Interviewer: The target is holo-[acyl-carrier-protein] synthase from Nevskiales.

Target sequence: MIRRRSGAYSAGSRVAGVVASAPAAALYGVGVDLLQISRLADVQARHPERFARRLLHPLEMQRLESLREAQRDPVNFLAKCFAVKEAFVKALGTGFRGIAHDEVGWVRGALGKPELVFSPKVEAVLRARGIGARHVSITDEIDFVCVVVTLERC

Starting binder: DRDRDRDRDDRDEDDEDDDEDLNPFMRGLFDPEEWLEHFPEMVEIFIKVLKRALKTGNPADIRKAIIIAIVLIFELADFIQYVKANQ

Folding the sequences together gives this model.
Amino acid sequence: MIRRRSGAYSAGSRVAGVVASAPAAALYGVGVDLLQISRLADVQARHPERFARRLLHPLEMQRLESLREAQRDPVNFLAKCFAVKEAFVKALGTGFRGIAHDEVGWVRGALGKPELVFSPKVEAVLRARGIGARHVSITDEIDFVCVVVTLERC
Amino acid sequence: DRDRDRDRDDRDEDDEDDDEDLNPFMRGLFDPEEWLEHFPEMVEIFIKVLKRALKTGNPADIRKAIIIAIVLIFELADFIQYVKANQ
Repeated sequence: MIRRRSGAYSAGSRVAGVVASAPAAALYGVGVDLLQISRLADVQARHPERFARRLLHPLEMQRLESLREAQRDPVNFLAKCFAVKEAFVKALGTGFRGIAHDEVGWVRGALGKPELVFSPKVEAVLRARGIGARHVSITDEIDFVCVVVTLERC
Repeated sequence: DRDRDRDRDDRDEDDEDDDEDLNPFMRGLFDPEEWLEHFPEMVEIFIKVLKRALKTGNPADIRKAIIIAIVLIFELADFIQYVKANQ
């Protein structure tokens, strides 16, 4: 049940409810993913073009192209992309039923903070489910990636 | 096309064979066979991080080991929940 904040600072007379008050952000879901980068490297080696096409949101594909232009190994980036999509669909609770991997992605915001991006179809799904704020945290080490996604109710 | 006329636009039998190998991996945790192959890899990550923490004893390595243990619990809970929901 929602606990009430103190009403002392609010001009609003709090209603009888201390129940699920509207100001308390409710968590819709949490998803995590832990992935050895070598597992992704093996799949990428077997399907070098098709894997990226199946996996990447258009904005992630642009980033892959930039890595290739800079002659940088893309495997760590691809692992982050895969783990983000896994964590997201776990947080949503549906898996990839009706949602393709390339419809979910991530970009870096102005301060380098990772931010989720979605196709118009997935945005509509999120709205229909009453999901507002969406957060992602990406941590990688030399040989693994760990991602957390949280989804808040509106 | 950057380097050659790939048959990316046209699918053929070779593409379908590649998709058969790729499709289970793309489903990840929502394919029980892929998850059961993936979970030991997650445990290997934990064991590696735990061994480093035992070797060094420093607070940062210990915190990382604890965080990964918590992540494993979430991964397992998610999988059990998925399996139950699809029975």

Designer: All the structures and outcomes here are computed, and none has been tested experimentally.

Interviewer: Take D14R+E75S in the binder. D14 has no lasting target contact, while E75 touches the target's V32, sits near the like-charged D33, hydrogen-bonds to the L34 backbone and forms a salt bridge with K90. Does this design bind more poorly than the start?

Designer: Yes, it is predicted to be much poorer, with no reliable placement on the target. Serine is short and uncharged, so losing E75's polar links is a plausible cause, though D14R may contribute.

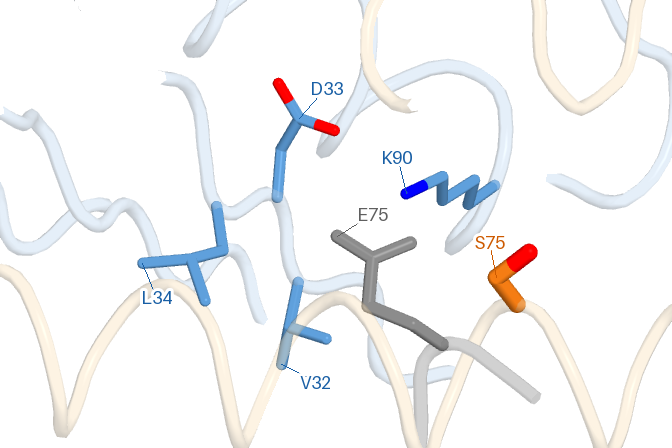
E75S laid onto the earlier pose near target V32, D33, L34 and K90, with the old side chain gray, the new one orange and target residues blue. These views use one predicted model apiece and draw its polar contacts as dashes; the text counts only contacts that most of the models share.

Interviewer: R6F+E75D changes a loop residue with no stable contact and shortens that same glutamate. Would it be a step backward?

Designer: Yes, predicted binding worsens, and the pose is uncertain. Aspartate keeps the charge but may not reach both the target's K90 and its L34 backbone. R6F clouds that reading, and the start remains the working design.

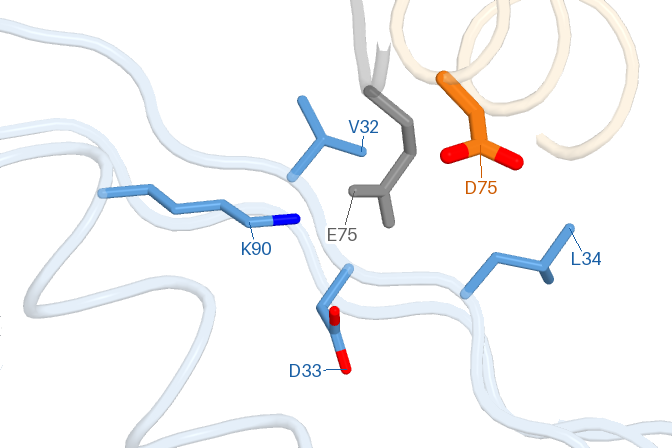
E75D beside target V32, D33, L34 and K90.

Interviewer: In L22F+E41R, the leucine rests against the target's H47, R50 and F51, and the glutamate pairs with its R39. The binding consequence?

Designer: Decline, as predicted, again without a trustworthy pose. Arginine could turn an attraction to R39 into repulsion, and phenylalanine may crowd the leucine's site. Either could be responsible.

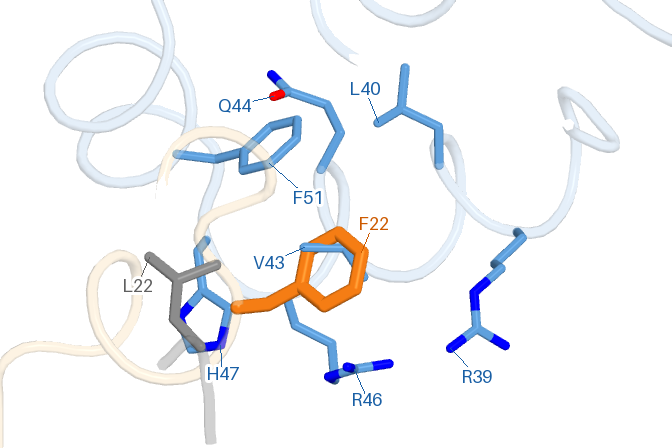
L22F laid onto the earlier pose near target V43, R46, H47 and F51.

Interviewer: Now D21E+I68M. D21, in the binder's second helix, forms a salt bridge with the target's R46 and a hydrogen bond with H47. I68, in the fourth helix, lies against the target's L34 and F144. Is this a poorer binder?

Designer: No, it is predicted to be far better, and it becomes the working design. E21 keeps the H47 bond without the salt bridge, and M68 meets the target's C146. The pose shifts, bringing binder M42, I45 and V49 against target F144, I142 and E141 respectively, while binder L29, F30 and H38 give up some contacts. Flexible methionine may let the helices settle better on the target's strands, but neither swap can claim the gain alone.

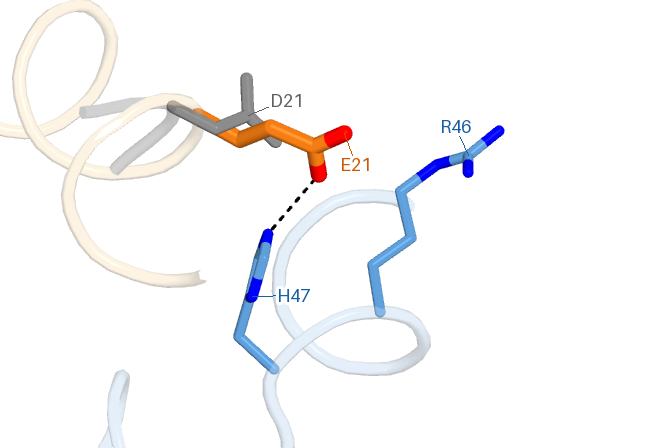
D21E beside target R46 and H47.

Interviewer: M42D+V49Y alters the third helix, where M42 touches the target's L34 and F144, and V49 touches its E141. A step backward?

Designer: Yes, a large one in the prediction, and no dependable pose emerges. Burying a charge against leucine and phenylalanine is probably costly, and tyrosine may be too bulky in place of valine.

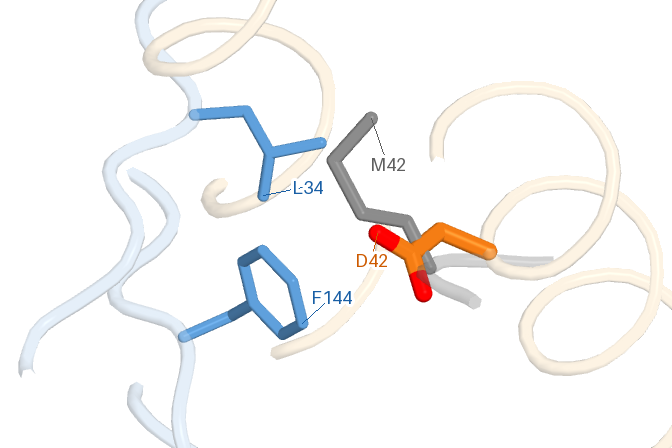
M42D laid onto the earlier pose near target L34 and F144.

Interviewer: Consider D19R+E21D. D19, in a loop, forms salt bridges with the target's R50 and R54, and E21 bonds to its H47. A verdict on the effect?

Designer: Decline, and a steep predicted one. R19 finds no lasting partner, D21 only grazes R46 and H47, and binder N23 loses its hydrogen bond to R54. A positive charge likely suits this arginine-rich patch poorly. Since position 21 reverts too, this doesn't tell us what E21 is worth alone.

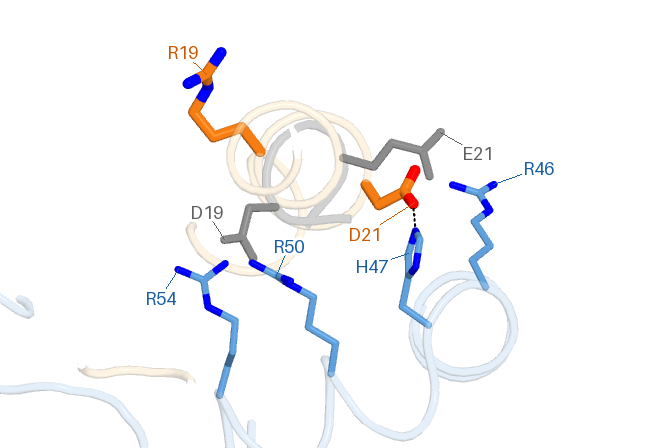
E21D and D19R with target R46, H47, R50 and R54.

Interviewer: M42A+I45V trims two side chains. M42 sits against the target's L34 and F144, and I45 against its E141, I142 and F144. Does that make a poorer binder than the working design?

Designer: No, a much better one by prediction, so both swaps carry forward. A42 and V45 keep the same partners, and binder E21 loses some packing with H47. The contacts don't explain the gain, though smaller nonpolar side chains might let the helix sit closer.

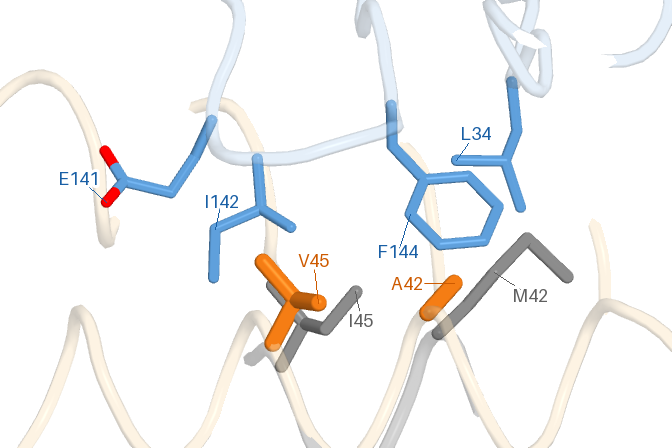
I45V and M42A against target L34, E141, I142 and F144.

Interviewer: E16D+F30I changes two loop residues, neither in steady contact with the target in the working design. Would that set the binder back?

Designer: Yes, predicted binding falls sharply, and the binder's placement becomes unreliable. No direct contact accounts for it. F30 might support the binder's own shape, but E16D could also matter.

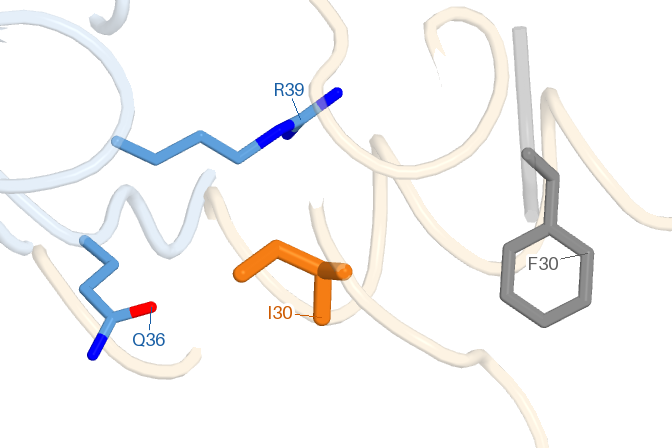
F30I laid onto the earlier pose near target Q36 and R39.

Interviewer: In D19A+R52D, D19 pairs with the target's R50, and R52, on the third helix, pairs with its E141. How would you sum up the effect?

Designer: A large predicted decline. Neither new residue holds on to the target, and binder E21 trades its salt bridge with R46 for one with R50. Alanine has no charge to offer, and aspartate may be repelled by E141, so the loss of both pairings is a likely cause.

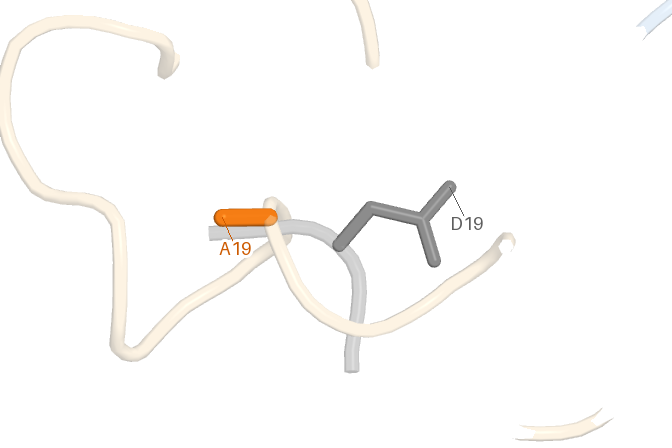
D19A with the old binder laid onto the new pose, and no target residue close enough to draw.

Interviewer: Next is D17E+H38I. D17 has a salt bridge to the target's R50, and H38 leans on its F144. Is this a weaker binder?

Designer: No, it is predicted to be about equivalent, and the working design stands. E17 only brushes R50, while binder D19 gains a bridge to R54. I38 keeps F144 and adds the target's Q36. Neighboring acidic residues may cover for one another.

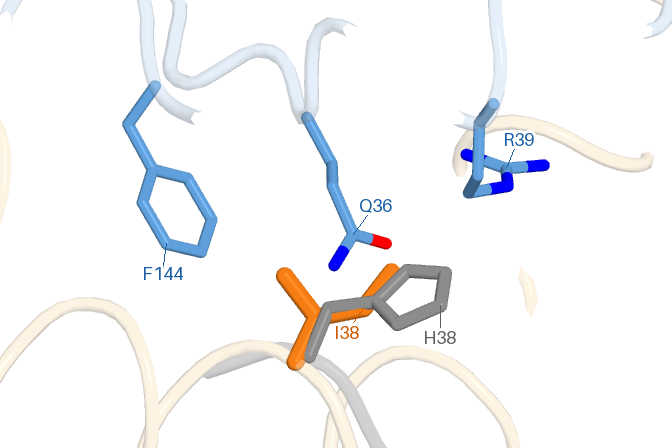
H38I beside target Q36, R39 and F144.

Interviewer: What about M26L+D78E? M26 nestles among the target's F51, R54, L55 and H101, with a backbone hydrogen bond to H101. D78 has no regular partner on the target. A step backward?

Designer: No, the prediction is more like standing still, so neither swap is kept. L26 exchanges L55 for F82 and retains the backbone bond, suggesting that leucine also suits this largely nonpolar site. E78 reaches the target's K90, and binder D15 and D19 gain salt bridges too, with no clear benefit.

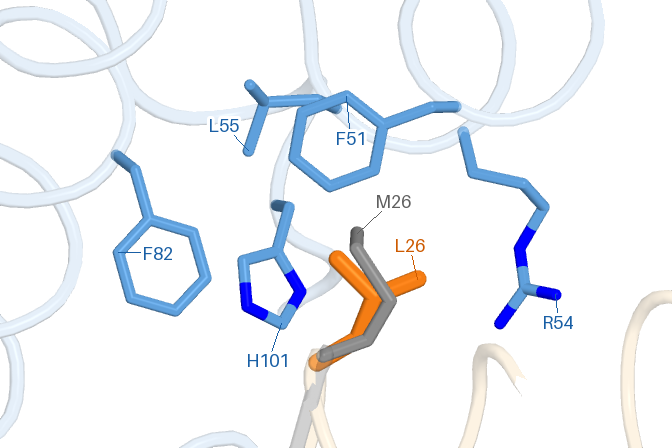
M26L among target F51, R54, L55, F82 and H101.

Interviewer: F30I+F39W combines the loop swap at F30, which has no firm target contact, with a larger ring at F39, which just skims the target's L34. Your verdict?

Designer: Decline, according to the prediction. I30 still has no partner and W39 still skims L34, but binder E21 loses R46 and binder L22 loses F51. Both designs carrying F30I have fared worse, which hints at an indirect role for that phenylalanine.

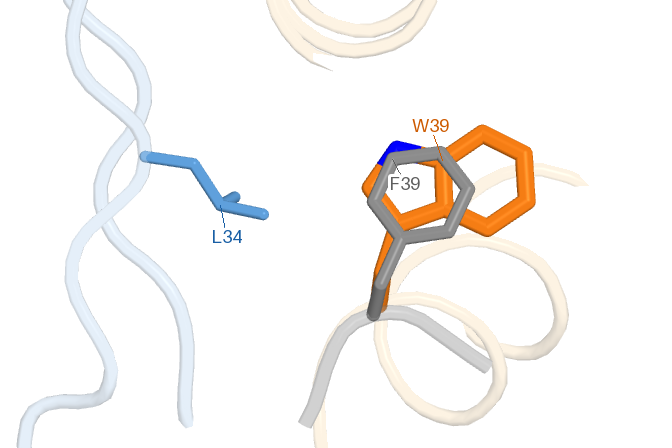
F39W near target L34.

Interviewer: With D19E+M68A, the old residues are the aspartate paired with the target's R50 and the methionine against its C146. Is the result a poorer binder?

Designer: Yes, far poorer in the prediction, with no convincing pose. Glutamate preserves the charge, so I suspect alanine leaves a gap by C146. Still, every design that changes D19 has lost ground, so its length may matter too.

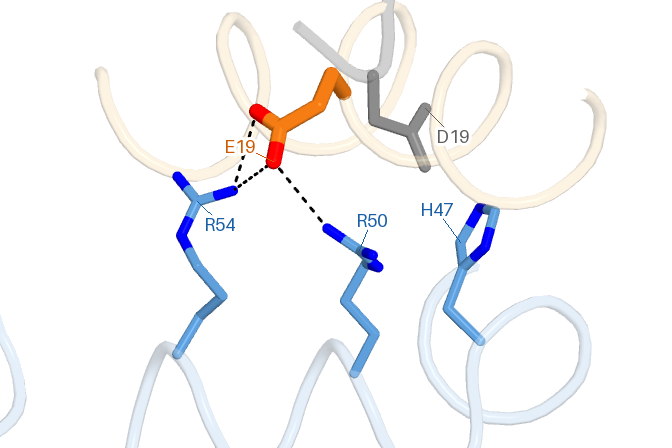
D19E with target H47, R50 and R54.

Interviewer: M26L+F39W joins two familiar swaps, at the methionine by the target's F51, R54, L55 and H101, and the phenylalanine at the edge of its L34. Would binding slip?

Designer: No, it is expected to stay about level, and the working design is unchanged. L26 keeps those partners except L55, and W39 remains marginal. With tryptophan apparently tolerated here, F30I becomes the likelier cause of the F30I+F39W decline.

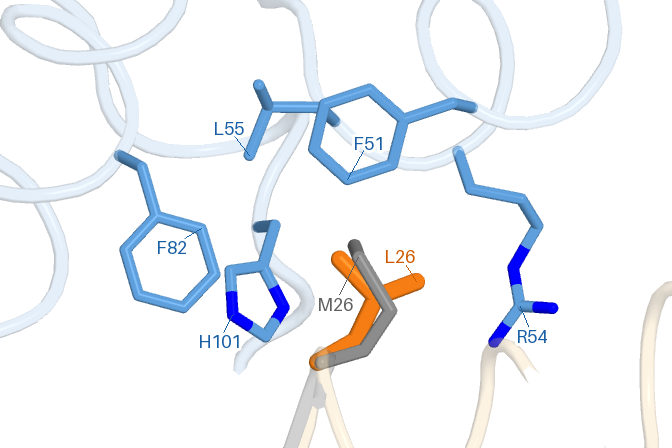
M26L with target F51, R54, L55, F82 and H101.

Interviewer: And M26L+H38I, replacing that same methionine along with the histidine against the target's F144? The consequence?

Designer: None, or close to it, as predicted. L26 touches the target's R54 and F82 and keeps the H101 backbone bond. I38 meets its Q36, R39 and F144, while binder I70 loses V148. Both positions seem to accept these nonpolar replacements without profiting from them.

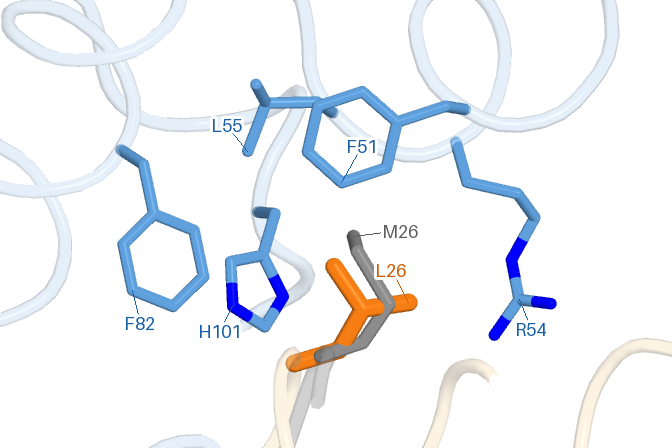
M26L surrounded by target F51, R54, L55, F82 and H101.

Interviewer: Which design comes out best overall?

Designer: The one carrying D21E+M42A+I45V+I68M. It is predicted to bind far better than the start, and its interface is modelled with confidence.

Final binder: DRDRDRDRDDRDEDDEDDDEELNPFMRGLFDPEEWLEHFPEAVEVFIKVLKRALKTGNPADIRKAIIMAIVLIFELADFIQYVKANQ

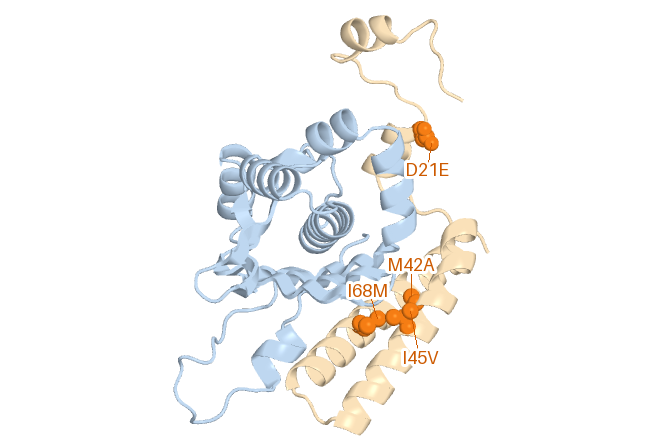
The whole final complex, with the target pale blue, the binder pale orange and the side chains that differ from the start as orange spheres.

Interviewer: So what does this target want from a binder?

Designer: The predictions favor nonpolar contact on two surfaces, edged with complementary charges. Against the target's helices, binder L22, F25 and M26 gather around F51, with leucine also acceptable at 26. Acidic binder residues at 17, 19, 21 and 34 meet the target's R50, R46 and R39.

Against the target's strands, they favor small nonpolar residues at binder positions 42 and 45, by F144, and methionine at 68, by C146, with V71 and F74 covering the target's V32. Binder R52 and K64 pair with its E141, and E75 reaches both K90 and the L34 backbone.

They disfavor reversing those charges, putting an acid at 42, shortening E75, cutting M68 to alanine, and replacing D19 or F30. Because every swap came with a partner, these preferences remain inferences, and extra contacts alone do not guarantee better predicted binding.